How can a binder grip a helical surface where greasy side chains lie beside acids and amides? Covering hydrocarbon is favorable, but a polar group taken out of water needs a new hydrogen-bond partner. That is the problem posed by this site on a carrier domain-containing protein from Pseudomonadota.

Target sequence: MEPKQLVDALIAIIGQIQTDSELECPPLTGATKPVGAVPEFDSKVWPVATTILATEINVPIPDDVNIFIDETTKAPRSIEEIAVFVCELQKKQGEKQAAA

Starting nanobody: QLQLVETGGGLVKPGGSLRLSCVVSGFNSGILPMAWVRQAPGKELEWVSSISMLGFTTTYEDSVKGRFTISTDNAKNTLYLQMSSLKPEDTAVYYCARPNGFLSPEYYWGQGTQVTVSS

A model of the two together, with the target as the first chain:
Amino acid sequence: MEPKQLVDALIAIIGQIQTDSELECPPLTGATKPVGAVPEFDSKVWPVATTILATEINVPIPDDVNIFIDETTKAPRSIEEIAVFVCELQKKQGEKQAAA
Amino acid sequence: QLQLVETGGGLVKPGGSLRLSCVVSGFNSGILPMAWVRQAPGKELEWVSSISMLGFTTTYEDSVKGRFTISTDNAKNTLYLQMSSLKPEDTAVYYCARPNGFLSPEYYWGQGTQVTVSS
Repeated sequence: MEPKQLVDALIAIIGQIQTDSELECPPLTGATKPVGAVPEFDSKVWPVATTILATEINVPIPDDVNIFIDETTKAPRSIEEIAVFVCELQKKQGEKQAAA
Repeated sequence: QLQLVETGGGLVKPGGSLRLSCVVSGFNSGILPMAWVRQAPGKELEWVSSISMLGFTTTYEDSVKGRFTISTDNAKNTLYLQMSSLKPEDTAVYYCARPNGFLSPEYYWGQGTQVTVSS
């Protein structure tokens, strides 16, 4: 899956989470950093969003991987940065499935 | 309040085709991850196919792969199952299923639509 498609998927998923929670959702773009910019998008919500995305693209995302915060720098990722990060995970998972 | 209505069932000869529809209406009626399940006479419920929210991932039970296609039209809040090369063993009541929301463990399903494949 290409990063552009993942950006669109992330925007749709975050928007639907806000709708399900009856929360406001700002206009979302690839430059948006969900942590900080999206109301109540905190650590209780990150696993839900991650699970929905993983199911959507059929790629497991390990429980110890944080797609929303770069754990080394503690900096929030933009949606575009999340998409690139997840696209690289997808390539690795495809290689593991082929080797099994 | 959330309602799912299956339509499109009927009597068809072996080798024939049908397209099932499931219209989602009511509160929070957007398309979420959905599935088709079926129940043949005297049998337990059997999972047939699933689709992710945006349609990027579809999965199928082995016996229907290559013959059935799951899809959605999010503008119409409708889930489809295109069935082809139908066999007598596909005879069942077909149901669509949807969770109440992403965080909800509860699933909703409709009344079902009868598919009968017979000579």

All structures and binding outcomes here are computational estimates, and none has been measured. Numbering runs sequentially along each chain, without an antibody scheme. Each mutant is compared with the reference, the best design so far.

Problem: If the reference acquires T to Y at position 57, in CDR2, which way does binding move?

Solution: Probably nowhere; the prediction is flat. Threonine's hydrogen bond to the backbone of target E56 gives way to tyrosine resting on target N58, and binder F102 gains target I17. The gains may offset the loss.

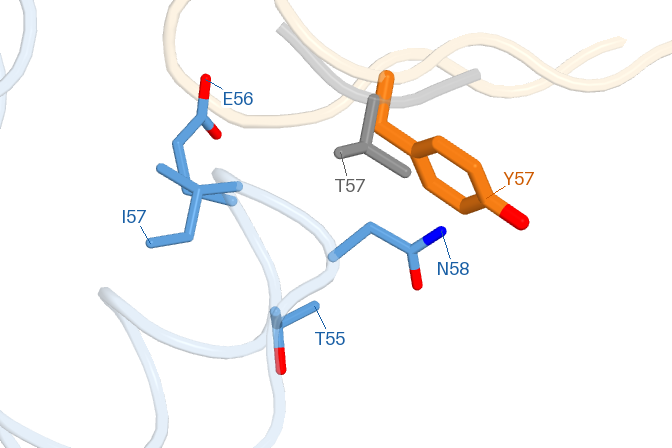
T to Y at position 57, with the old side chain gray, the new one orange and target residues, including E56 and N58, blue. Here and below, any dashes link polar atoms that lie close in one sampled model; the text counts only contacts that most of the models share.

Problem: Say whether S to K at position 52, in CDR2, raises binding.

Solution: It doesn't; it lowers predicted binding. Serine nestles against target E56 and hydrogen-bonds to it, while the mutant cannot be placed reliably. Lysine's charge complements glutamate, but it may be too long here.

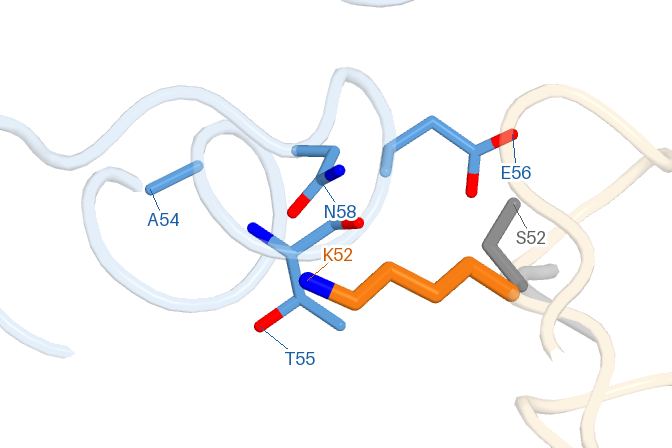
S to K at position 52, overlaid on the reference pose beside target T55 and E56.

Problem: Is the mutant with S to D at position 52 a stronger or weaker binder than the reference?

Solution: Weaker, by prediction, with no dependable pose. Aspartate probably sets a negative charge beside target E56, where serine offers a hydrogen-bond donor.

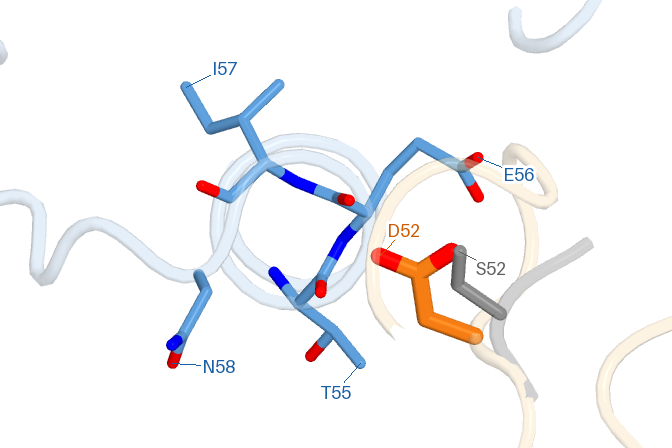
S to D at position 52, overlaid on the reference pose near target E56 and N58.

Problem: With L to F at position 54, in CDR2, would the binder hold on more firmly?

Solution: No, about as firmly in the model. Both residues cover target A9, A12 and E56 and bond to E56 through their backbone. The ring also reaches target D8, but binder G55 loses its backbone bond to E56. Either hydrophobe seems adequate, and leucine stays.

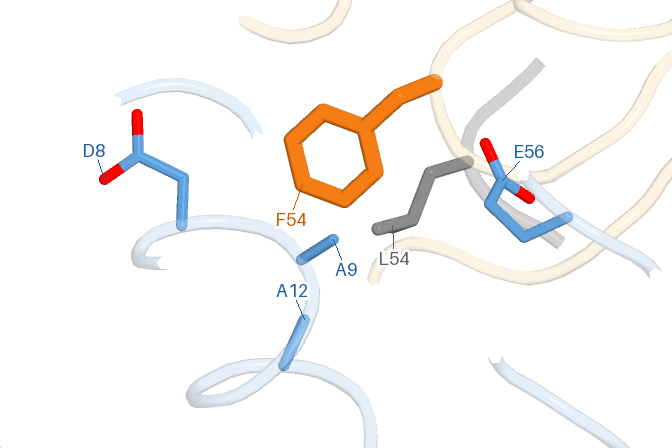
L to F at position 54, with target D8, A9, A12 and E56.

Problem: Is F to E at position 102, in CDR3, better, worse or the same for binding?

Solution: Worse, as computed. Phenylalanine lies against target Q16 and I52, its backbone bonded to target D20. The mutant's placement is uncertain, but glutamate plausibly sacrifices nonpolar contact while repelling D20.

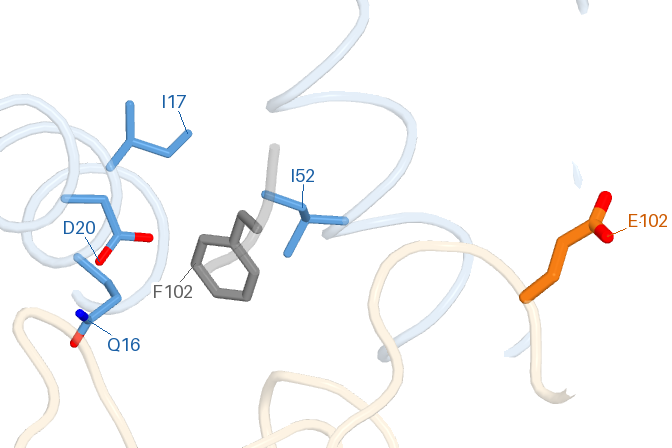
F to E at position 102, overlaid on the reference pose among target Q16, D20 and I52.

Problem: If we introduce F to K at position 56, in CDR2, does binding go down?

Solution: Yes, predicted binding drops. The binder's ring leans on target M1 and E56, whereas the lysine mutant has no trustworthy arrangement. A nonpolar side chain may suit this spot better than a charge.

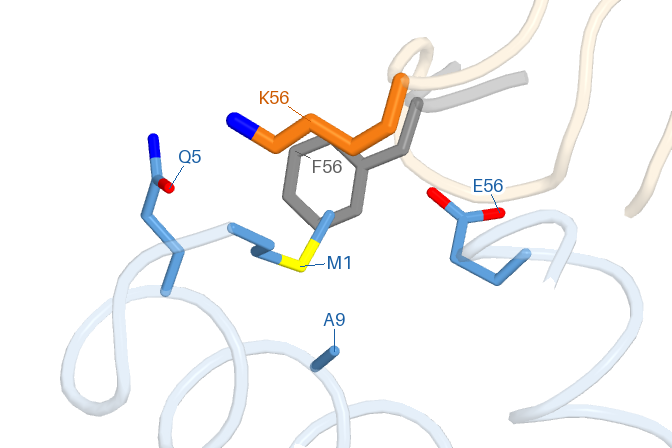
F to K at position 56, with target M1 and E56.

Problem: Suppose the reference takes S to H at position 52. Where does binding go?

Solution: Downward, the prediction says. No clear pose emerges, though an imidazole ring may be too bulky to reproduce serine's close hydrogen bond with target E56.

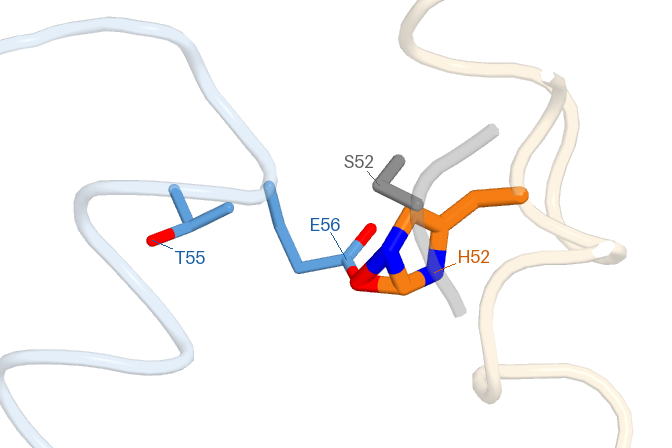
S to H at position 52, with target T55 and E56.

Problem: Say whether F to L at position 56 raises binding.

Solution: It does in the model, and this mutant becomes the reference. Leucine still touches target E56 but loses the backbone bond to it and the contact with target M1. Binder T57 gains a hydrogen bond to the backbone of target T55, so perhaps the smaller hydrophobe lets the loop settle better.

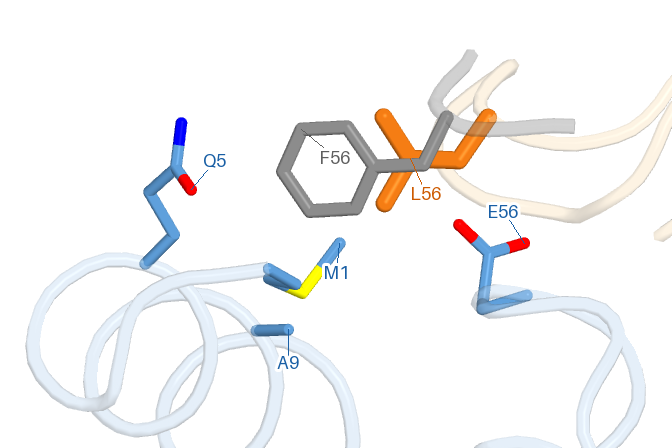
F to L at position 56, with target M1 and E56.

Problem: Combine N to D at position 28 (CDR1), S to E at position 52 and L to W at position 103 (CDR3). Stronger or weaker?

Solution: Far weaker, by prediction, and without a reliable placement. In the reference, binder N28 hydrogen-bonds to target Q16 and D20, S52 bonds to target E56, and L103 touches target V48. New acids facing target acids could repel, and tryptophan could crowd, but no single change can be blamed.

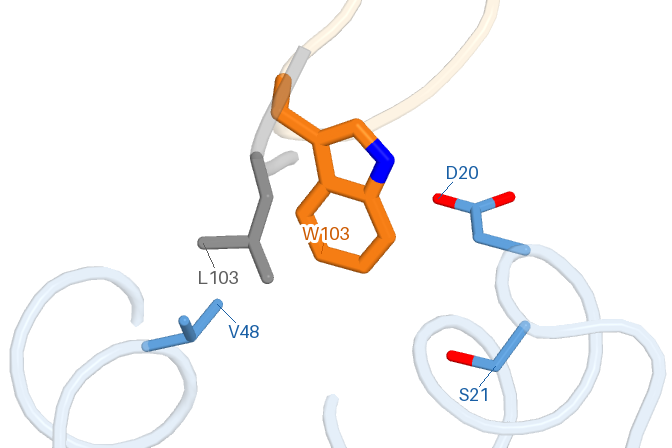
L to W at position 103, with target D20, S21 and V48.

Problem: Would F to Y at position 102 give a firmer hold?

Solution: No, a looser one is expected. Phenylalanine now sits among target Q16, I17, D20 and I52. The mutant's pose is unresolved; its added hydroxyl may lack room or a partner in this partly greasy space.

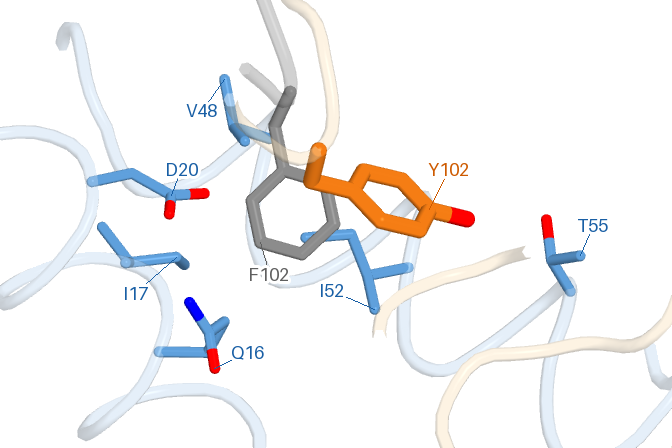
F to Y at position 102, with target Q16, I17, D20 and I52.

Problem: Is L to Q at position 32, in CDR1, better, worse or the same?

Solution: About the same, as computed, so leucine stays. Its contact with target Q16 is traded for a hydrogen bond to target D20, while binder M53 leaves target A12. The new bond may only repay the lost packing.

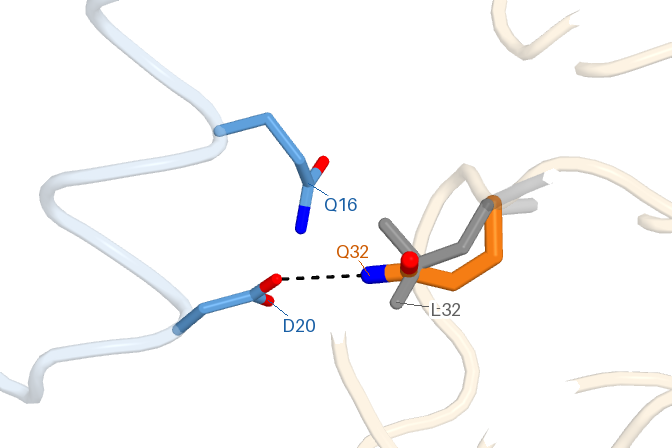
L to Q at position 32, with target Q16 and D20.

Problem: So if we introduce L to Y at position 32, does binding go down?

Solution: No, predicted binding goes up, and the change is kept. Where leucine touches target Q16, tyrosine both hydrogen-bonds to target D20 and lies against it, which may explain its edge over glutamine. Target Q16 swaps its bond with binder N28 for one with the backbone of binder I31.

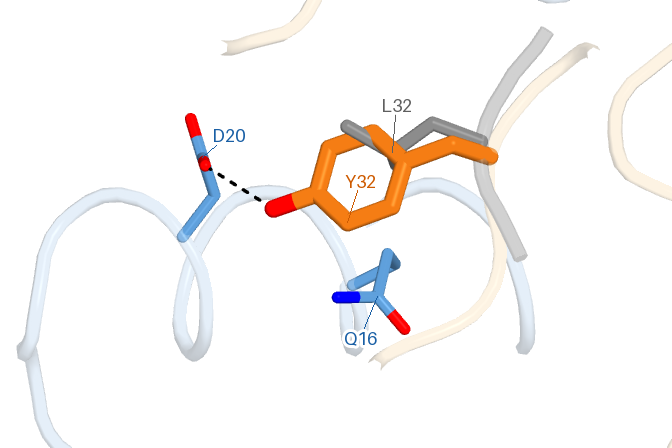
L to Y at position 32, with target Q16 and D20.

Problem: If this reference acquires T to V at position 57, which way does binding move?

Solution: Sharply downward, the model suggests, leaving no credible pose. Valine has threonine's shape without the hydroxyl that bonds to the backbone of target E56. That loss probably matters when nothing compensates, as tyrosine's packing may.

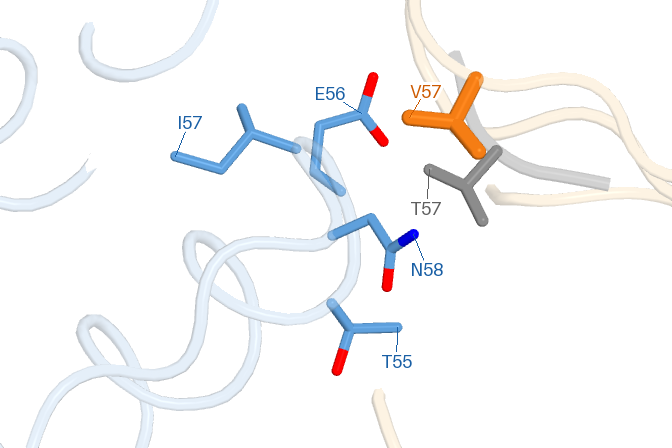
T to V at position 57, with target T55 through N58.

Problem: Say whether T to R at position 57 raises binding.

Solution: It doesn't; computed binding falls. Arginine gives up threonine's hydrogen bond and only grazes target T55, E56 and N58. Target E56 also loses packing from binder S52 and the backbone bond from binder G55, suggesting a disturbed loop.

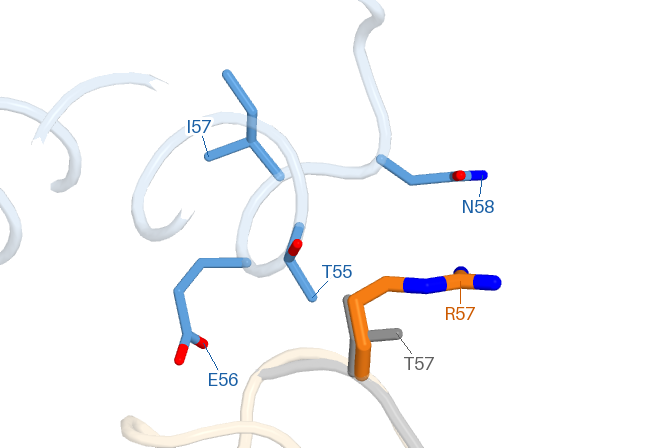
T to R at position 57, with target T55 through N58.

Problem: Does G to S at position 55, in CDR2, make a stronger or weaker binder?

Solution: Much weaker, by prediction. Glycine bonds through its backbone to target E56, and the mutant cannot be positioned with confidence. The turn may need backbone angles that glycine adopts most easily, or lack space for a side chain.

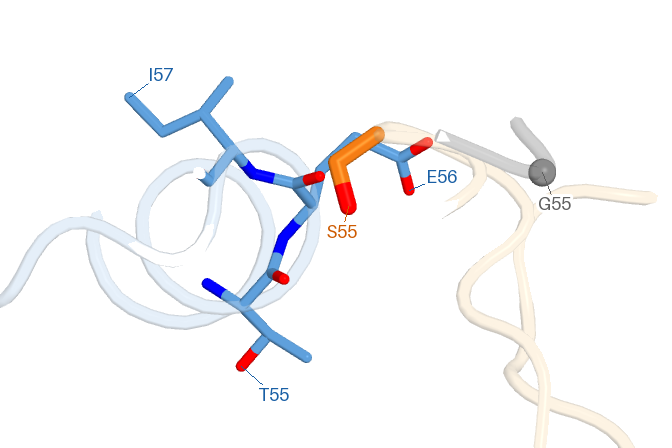
G to S at position 55, overlaid on the reference pose beside target T55, E56 and I57.

Problem: With S to T at position 52, plus G to K at position 101 and F to L at position 102 in CDR3, would the binder hold more firmly?

Solution: Yes, more firmly in the model, and all three changes carry forward. Threonine keeps the hydrogen bond to target E56 and adds contact with target T55. Leucine retains phenylalanine's neighbors and adds a backbone bond to target D20, while binder L103 gains target I52. Lysine, like glycine, merely brushes D20. A snugger fit is plausible, but the credit cannot be divided.

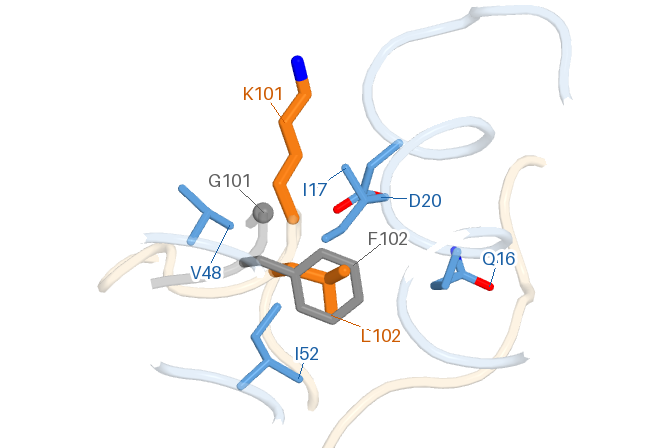
F to L at position 102 and G to K at position 101, with target Q16, I17, D20 and I52.

Problem: Is L to S at position 54 better, worse or the same?

Solution: Far worse, as computed. Serine adds a hydrogen bond to target E56 but, of leucine's packing partners, keeps only target A9. Binder G55 and L56 lose their backbone bonds to E56. Since phenylalanine is tolerated, hydrophobic bulk here probably braces the loop.

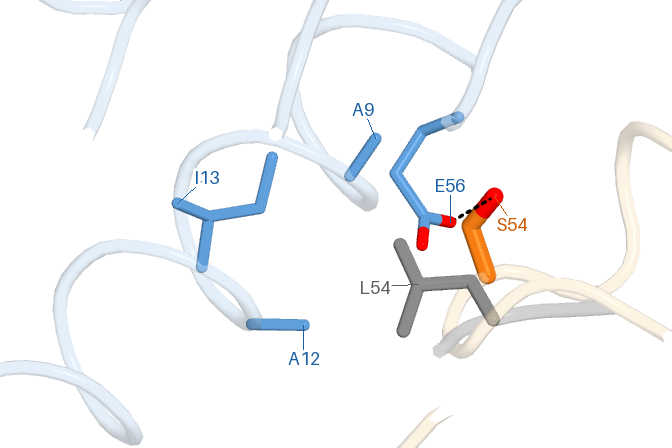
L to S at position 54, with target A9, A12 and E56.

Problem: If we introduce S to F at position 29 (CDR1), M to A at position 53 (CDR2) and L to F at position 56, does binding go down?

Solution: Yes, predicted binding drops. Alanine loses methionine's contacts with target I13 and Q16, binder F29 only skims Q16, and binder F56 reaches target M1. Binder I31 gains packing, but L102 and L103 lose some. Uncovering I13 may hurt, though phenylalanine at 56 already trails leucine on its own.

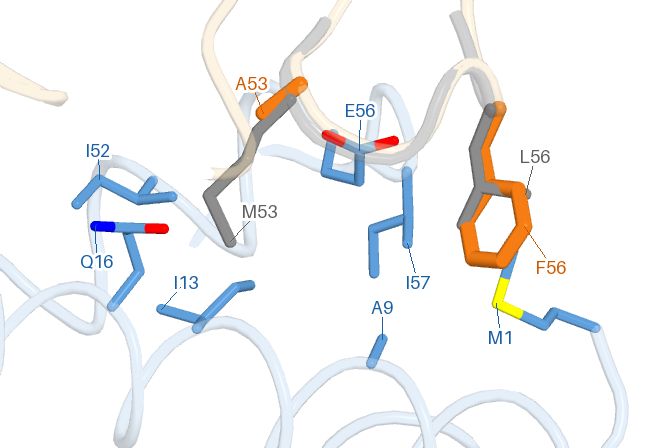
L to F at position 56 and M to A at position 53, with target M1, I13, Q16 and E56.

The best design of the series carries Y32, T52, L56, K101 and L102. It ranks far above the start in predicted binding, with moderate confidence in its modelled interface.

Final sequence: QLQLVETGGGLVKPGGSLRLSCVVSGFNSGIYPMAWVRQAPGKELEWVSSITMLGLTTTYEDSVKGRFTISTDNAKNTLYLQMSSLKPEDTAVYYCARPNKLLSPEYYWGQGTQVTVSS

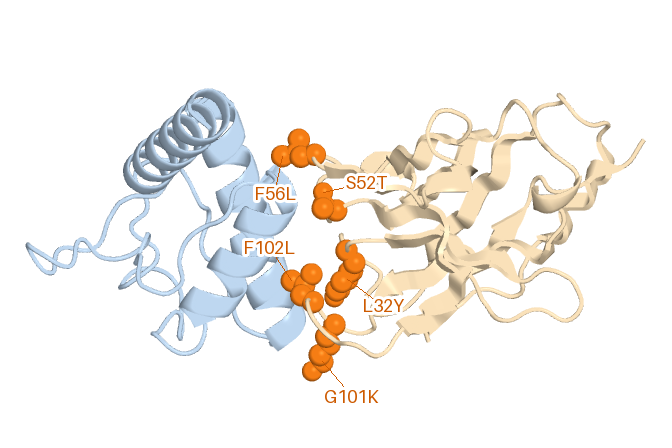
The final complex, target pale blue and binder pale orange, with side chains that differ from the start as orange spheres.

What, then, does this target want? The predictions favor a CDR2 that surrounds target E56 with backbone and hydroxyl hydrogen bonds: a small hydroxyl residue at binder position 52, glycine at 55 and threonine at 57, where tyrosine is tolerated. They favor hydrophobes at 53 and 54 over target A9, A12 and I13, and leucine at binder position 56. Around target D20, they favor tyrosine at 32, with nonpolar residues at 102 and 103 covering target I17, V48 and I52.

They disfavor acids facing the target's acids, bulk at binder position 52, serine at 54 or 55, valine at 57 and polar groups at 102. Positive charges at 52, 56 and 57 also fare poorly, so the target's glutamate appears best served by well-placed neutral donors.